# Fitting a minibinder to TrbA

The binding site on the conjugal transfer protein TrbA, from Pasteurellaceae, poses a mixed chemical problem. A strand offers backbone groups that need hydrogen-bond partners, while the neighbouring helices set greasy side chains among charged ones. A binder must cover the former kind of side chain without stranding the latter away from water.

Target sequence: MPYQELIACNVYAIMQSKNISQNALASKMGVSKSTLSLFMNCKTSPRLEFLSKLAFALDTPLSNLFLPQNLDKQAKYYYINLLANKDTTPETNKTTVIIDLTPEQIRKLQTII

Starting binder, 67 residues: DDEDETYTVVIEIYLNDDGEVVAGIFEFDGDGLTPIAAGPFPEAKSPEEAVELIKSLFPDADMEIIQ

Predicted structure:
């Protein structure tokens, strides 16, 4: 289970549902915008204390950050992008396309590369 | 019917060290990404052009672009 990506995705989903910006969340936690941004992009190894502050600022149980959630399309794409940055190409200047295709369309896509 | 079922696909597009547009194609299974193809994208001269070609090939597909 890719827990860092799962946690970041759950945080993103809670922020969207509660209409909390990343800047506002960083302010509530007393951390810099860059510190929170690094966490949201899975560039850090957060300590339990950081996760506790995060859950408290979001007004959600800490355990909810570790549980798979029923994600809307935006949160699903956020999670997929984190996986792409980890498990695929380690390039810094890449473009990621997330697209829903039928099997016939996937075969067609494969013919152009 | 099953033939109309869609699958979430991830296409990673970048310039390699030789300045060529390259793509990796992955399938999302709900938990992770599985590679299904990789190679040069010779019809595109830039990652932006590659995105436009993908849009033109699948004009009705649900798509999100992240840079």
């Amino acid at each position: 289970m890719p827990y860092q990506e799962l946690i970041a995705c759950n945080v993103y989903a809670i922020m969207q549902s509660k209409n909390i910006s990343q800047n506002a969340l960083a302010s509530k936690m007393g951390v810099s915008k860059s510190t929170l941004s690094l966490f949201m992009n899975c560039k850090t190894s957060p300590r339990l204390e950081f996760l506790s502050k995060l859950a408290f600022a979001l007004d959600t149980p800490l355990s909810n950050l570790f549980l798979p959630q029923n994600l809307d399309k935006q949160a699903k794409y956020y999670y997929i992008n984190l996986l792409a940055n980890k498990d695929t190409t380690p390039e810094t200047n890449k473009t990621t396309v997330i697209i829903d295709l039928t099997p016939e369309q996937i075969r067609k896509l494969q013919t152009i590369i | 019917d099953d033939e109309d079922e869609t699958y979430t696909v991830v296409i990673e597009i970048y310039l390699n060290d030789d300045g060529e547009v390259v793509a990796g194609i992955f399938e999302f299974d709900g938990d992770g990404l599985t590679p299904i193809a990789a190679g040069p994208f010779p019809e595109a001269k830039s990652p932006e052009e590659a995105v436009e070609l993908i849009k033109s090939l699948f004009p009705d597909a649900d798509m999100e672009i992240i840079q």

All structures and binding effects here are computed, not measured in a laboratory. Each candidate carries mutations in the binder and is compared with the template, the best design so far.

## The hydrophobic patch and the rim

With Ile54→Leu, predicted binding persists unchanged. This helix position only grazes the target, at Ile99 before and at Val97 and Leu109 afterwards, so exchanging one greasy isomer for another probably matters little. The template stays.

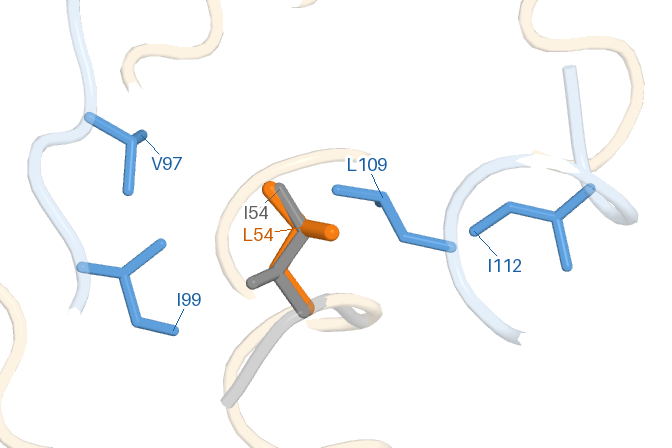
Ile54→Leu near target Val97, Ile99, Leu109 and Ile112, with the old side chain gray, the new one orange and target residues blue. Dashes in these pictures mark polar contacts in a single prediction; the text follows the consensus of the predictions, so the two can differ.

For the candidate with Ala23→Leu, Gly30→Tyr, Phe41→Tyr and Glu64→Gln, predicted affinity rises. In the second strand, Leu23 covers target Ile112 as well as Ile113. The loop residue Tyr30 rests against target Pro68 and hydrogen-bonds to the backbones of Gln69 and Tyr79, where glycine made almost no contact. Binder positions 41 and 64 keep their partners. Extra buried surface may explain the gain, though no single mutation can be credited. This becomes the template.

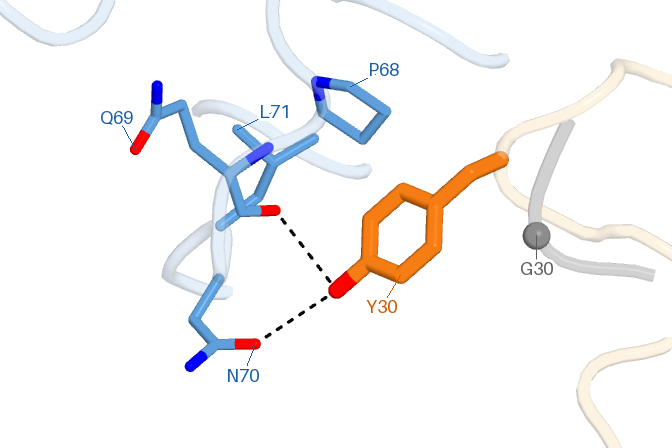
Gly30→Tyr beside target Pro68, Gln69, Asn70 and Leu71.

## The paired strands

Together, Tyr7→Pro, Tyr14→Pro, Ile65→Tyr and Ile66→Asn reduce modelled binding. The binder's first and fourth strands pair with the target's strand. In the first, Pro7 gives up target Pro103 and Pro14 loses target Lys94. In the fourth, Tyr65 gains target Val97, while Asn66 trades packing against target Asn81 and Ile98 for hydrogen bonds. Proline lacks an amide hydrogen and suits strands poorly, which may contribute.

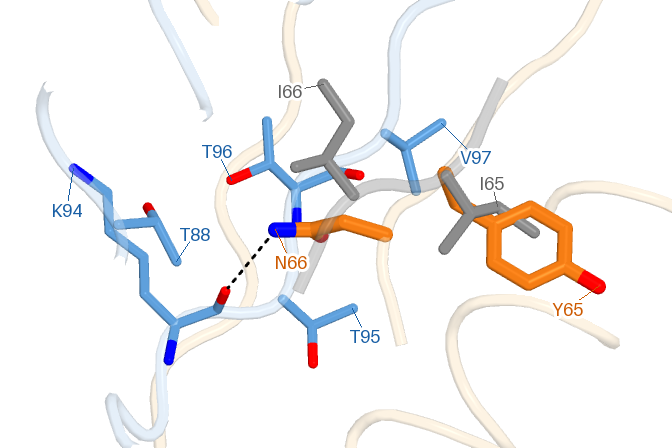
Ile66→Asn and Ile65→Tyr near target Thr88 and Lys94 to Val97, with the old binder laid onto the new pose.

The candidate with Thr6→Val, Asn16→Leu, Tyr30→Val and Ile66→Asp is predicted to bind much as the template does, and is not kept. Val6 retains threonine's partners, and Leu16 makes no lasting contact. Val30 loses target Pro68 and Gln69, and Asp66 loses target Asn81 and Ile98, but both keep their backbone hydrogen bonds. The lost side-chain contacts therefore seem dispensable, unless gains elsewhere offset them.

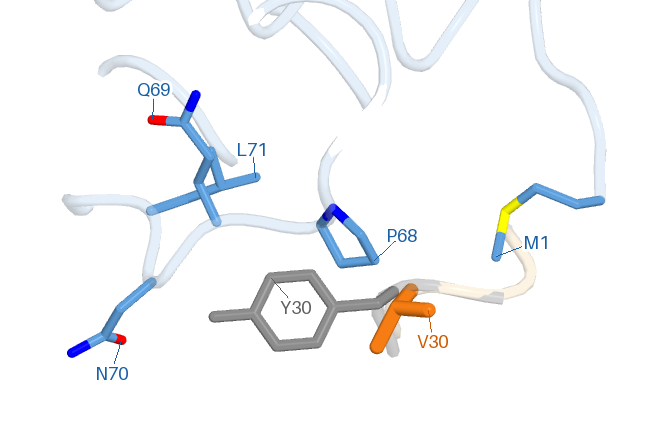
Tyr30→Val near target Met1 and Pro68 to Leu71.

With Val10→Ile, Ile13→His, Ala61→Gly and Asp62→Gln, predicted binding deteriorates. Ile10 adds target Ile98, and His13 adds contacts with target Thr95 and Val97. In the loop before the fourth strand, however, Gly61 largely lets go of target Ile99, and Gln62 loses a salt bridge to target Lys73 and a backbone bond to Asp100. A loosened loop may outweigh the gains.

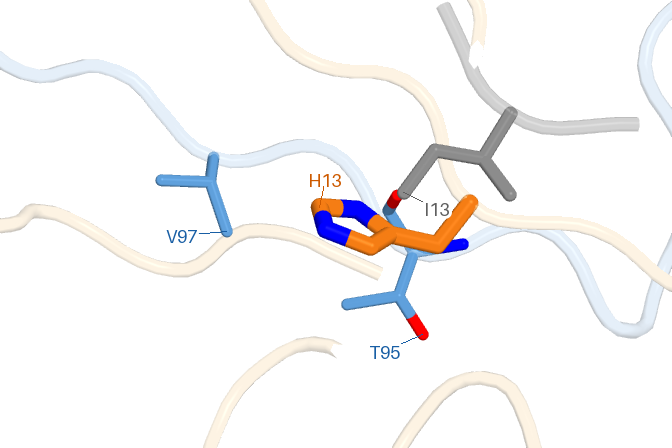
Ile13→His beside target Thr95 and Val97.

## The faces of the target's helices

For Val9→Met, Ile25→Arg, Ile54→Val and Phe58→Arg combined, computed affinity falls sharply. Met9 keeps valine's contacts, and Val54 settles against target Ile99. The loop residue Phe58 had covered target Ile99, Leu101, Gln105, Lys108 and Leu109; arginine retains just Gln105 and adds a bond to the target's Asp100 backbone. Arg25 still lies against target Leu109. Putting positive charges into this greasy patch is the likely cost.

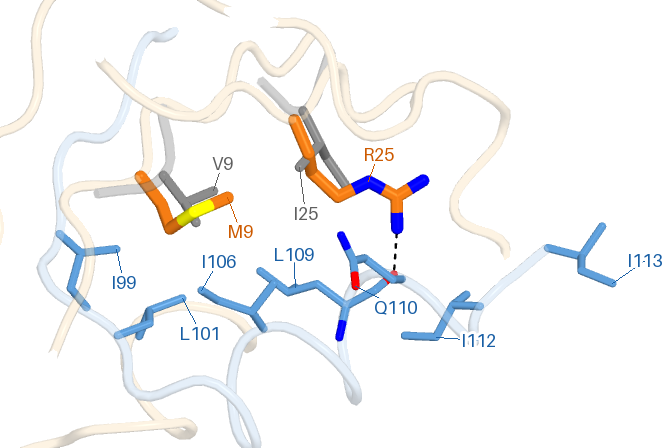
Val9→Met and Ile25→Arg among target Ile99, Leu101, Ile106, Leu109, Ile112 and Ile113.

In this binder, Asp2→Asn, Thr6→Ala, Ala38→Arg and Ile54→Leu boost predicted binding, and all are carried forward. Their own contacts explain little: Asn2, Arg38 and Leu54 only brush the target, and Ala6 keeps target Asp100 but loses Leu101. The binder's unchanged Glu3 now meets target Pro103 and forms a salt bridge with Arg107, so a repositioned N-terminus may help.

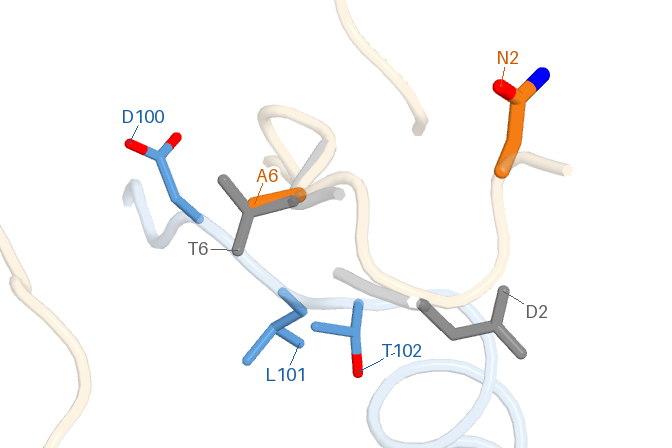
Thr6→Ala and Asp2→Asn, shown with target Asp100, Leu101 and Thr102.

Set against this new template, the candidate with Thr8→Asp, Leu54→Ile, Asp62→Leu and Ile66→Val is inferior in modelled binding. In the first strand, Thr8 had hydrogen-bonded to target Lys76 and Asp100. Aspartate forms a salt bridge with the lysine but faces the like charge of Asp100, a plausible penalty. Leu62 trades the salt bridge to target Lys73 for a backbone bond, Val66 shifts its packing to target Tyr77, Thr96 and Ile98, and Ile54 remains marginal.

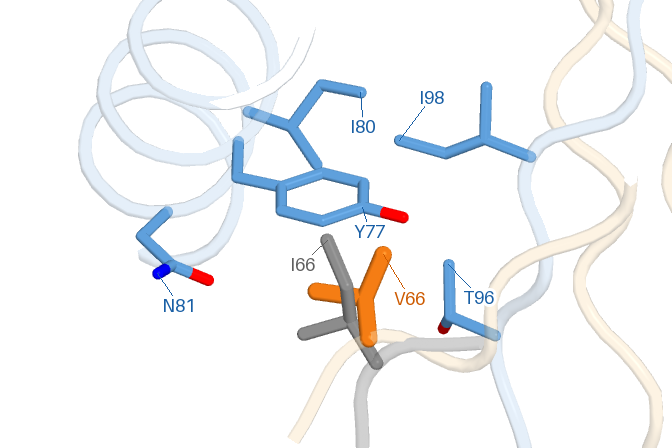
Ile66→Val among target Tyr77, Ile80, Asn81, Thr96 and Ile98.

With Glu5→Asn, Phe28→Thr, Gly39→Phe and Gln64→Glu, predicted binding deteriorates badly. The second strand's Phe28 had spanned target Lys76, Tyr79, Ile80 and Leu83, a helix face that threonine can hardly reach. That loss is the likeliest cause. Asn5 gains target Pro103, Phe39 gains target Ile112 and Ile113, and Glu64 keeps glutamine's contacts, but these do not compensate.

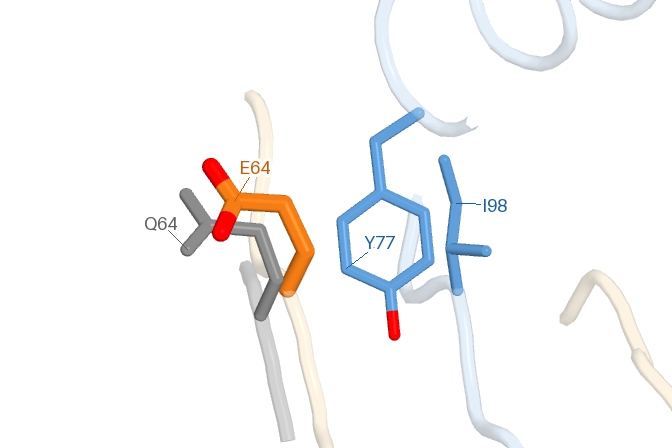
Gln64→Glu beside target Tyr77 and Ile98.

## The first strand and its surroundings

For the candidate with Thr8→Asn, Leu15→Ile, Asp62→Leu and Ile65→Val, expected affinity falls. Asn8 still bonds to target Asp100 but loses Lys76, and Leu62 again gives up the salt bridge to target Lys73. Binder positions 15 and 65 make little contact before or after, so suspicion falls on the lost links to the lysines.

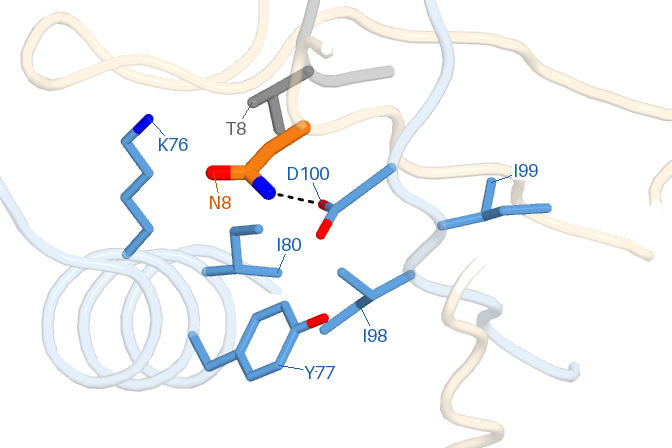
Thr8→Asn near target Lys76, Tyr77, Ile80 and Ile98 to Asp100.

Asp4→Met does not appreciably alter predicted binding, and the template stays. Either side chain in this N-terminal loop only skims target Thr102, leaving methionine little to bury.

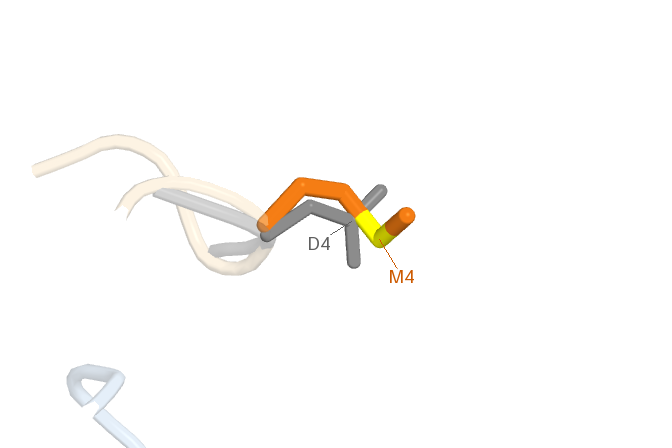
Asp4→Met, with no target residue close enough to be drawn.

The Glu12→Asn candidate is superior to the template in computed binding. Glutamate formed a salt bridge with target Lys94. The shorter, neutral asparagine instead hydrogen-bonds to target Asp87, Thr96 and the backbone of Ala84, while the binder's Tyr14 gains target Thr88 and Thr92. An amide can donate hydrogen bonds to an acid that would repel glutamate, which probably explains the gain from this lone mutation. It joins the template.

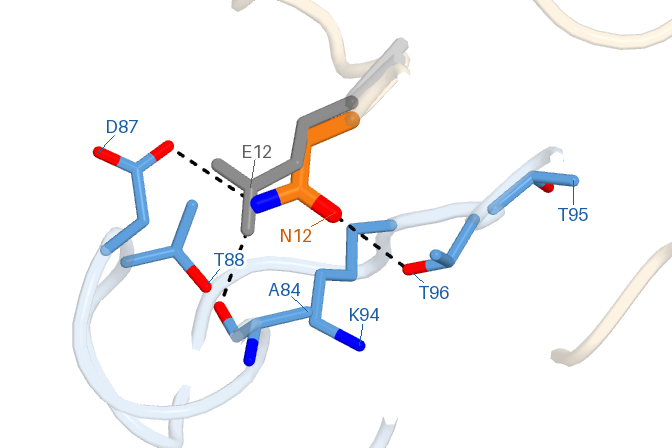
Glu12→Asn among target Ala84, Asp87, Thr88, Lys94, Thr95 and Thr96.

With Glu3→Trp, Ile11→Trp, Pro40→Met and Ile66→Met, predicted binding deteriorates greatly. Trp3 loses target Pro103 and the salt bridge to Arg107. Trp11 adds packing with target Val97 and Ile99, but its bulk may crowd the interface, since the binder's Phe58 loses its hold on that isoleucine. Met66 adds target Tyr77 and Ile98, and Met40 stays peripheral.

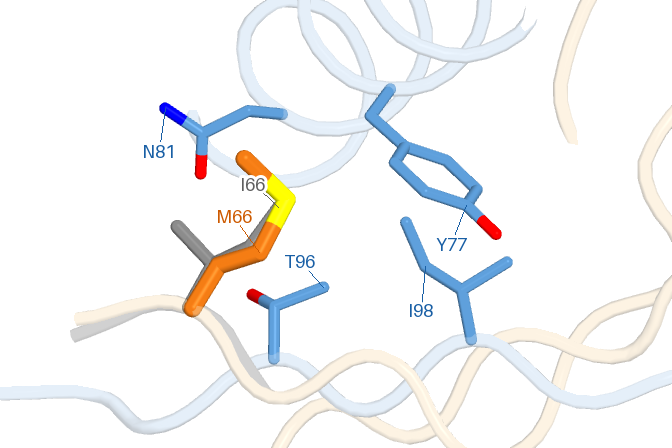
Ile66→Met among target Tyr77, Asn81, Thr96 and Ile98.

For Thr8→Val, modelled affinity falls steeply. Valine has nearly threonine's shape, with a methyl in place of the hydroxyl, and the hydrogen bonds to target Lys76 and Asp100 vanish. Farther along the strand, the binder's Asn12 loses target Ala84 and Asp87. As the only mutation here, this strongly suggests that the hydroxyl helps seat the strand.

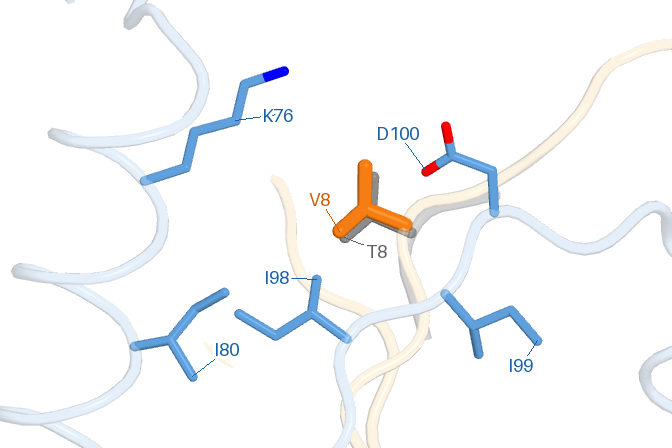
Thr8→Val near target Lys76, Ile80, Ile98, Ile99 and Asp100.

Together, Tyr7→Lys, Thr8→His, Tyr30→Lys and Gly39→Arg greatly reduce predicted binding. His8 preserves threonine's contacts, and Arg39 gains bonds to the target backbone at Gln110 and Ile112. Lys7 loses target Pro103, however, and Lys30 loses the backbone bond to target Tyr79. The contacts do not clearly explain so large a drop, and retaining the hydrogen bonds at binder position 8 is evidently no guarantee.

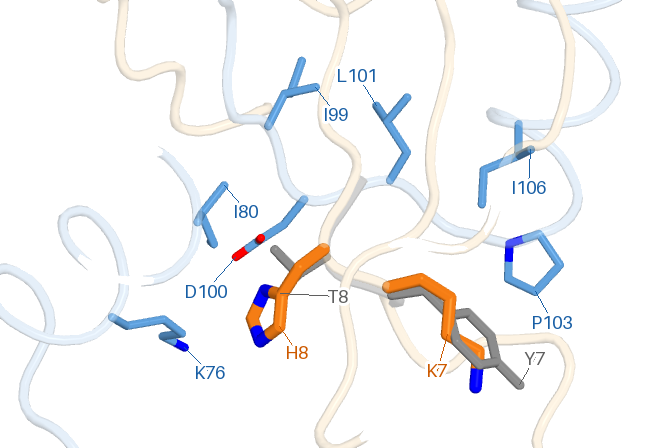
Tyr7→Lys and Thr8→His among target Lys76, Ile80, Ile99, Asp100, Leu101, Pro103 and Ile106.

The candidate with Glu3→Thr, Ile13→Thr, Pro40→Glu and Ile66→Val is far inferior in predicted binding. Thr13 keeps isoleucine's contacts, Glu40 remains marginal, and Val66 adds target Ile98. Like tryptophan earlier, Thr3 loses target Pro103 and Arg107, and the binder's Asn12 again parts from target Ala84 and Asp87. These losses may account for the decline.

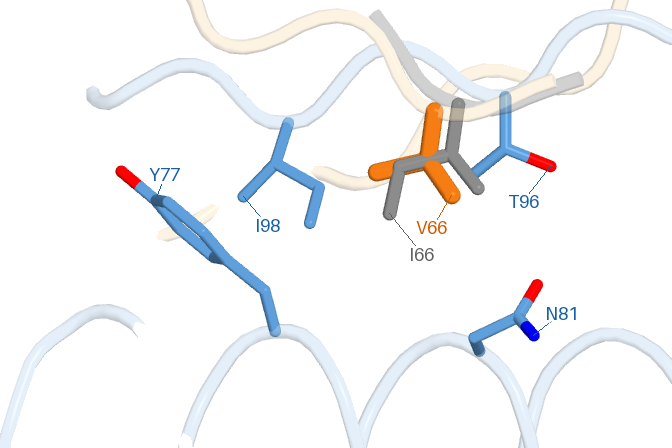
Ile66→Val beside target Tyr77, Asn81, Thr96 and Ile98.

## The whole interface

The best design is the template that gained Glu12→Asn. It also carries Asp2→Asn, Thr6→Ala, Ala23→Leu, Gly30→Tyr, Ala38→Arg, Phe41→Tyr, Ile54→Leu and Glu64→Gln. It is predicted to bind far better than the starting design, with a confidently modelled interface.

Final binder: DNEDEAYTVVINIYLNDDGEVVLGIFEFDYDGLTPIARGPYPEAKSPEEAVELLKSLFPDADMQIIQ

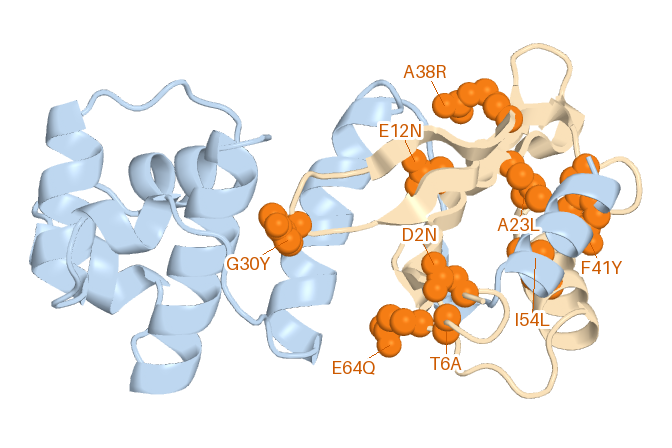
The final complex, with the target pale blue, the binder pale orange and side chains that differ from the start as orange spheres.

The predictions favor a binder whose backbone pairs with target Thr95 to Leu101, through binder positions 7, 9, 11, 13, 64 and 66. The clearest side-chain preferences, each shown by a single mutation, are threonine at binder position 8, bridging target Lys76 and Asp100, and asparagine at position 12, bonding to target Ala84, Asp87 and Thr96.

Grouped mutations give less certain support for the binder's Phe28 on the helix face around target Ile80, for Phe58 and aliphatic residues at 11, 23 and 25 over the patch around target Leu109 and Ile112, and for Glu3 beside target Arg107. Binder positions 4 and 54 tolerate the changes tested alone. The predictions argue against charges or extra bulk within the greasy patch, prolines in the pairing strand, a small residue at binder position 28, and loss of the hydroxyl at position 8.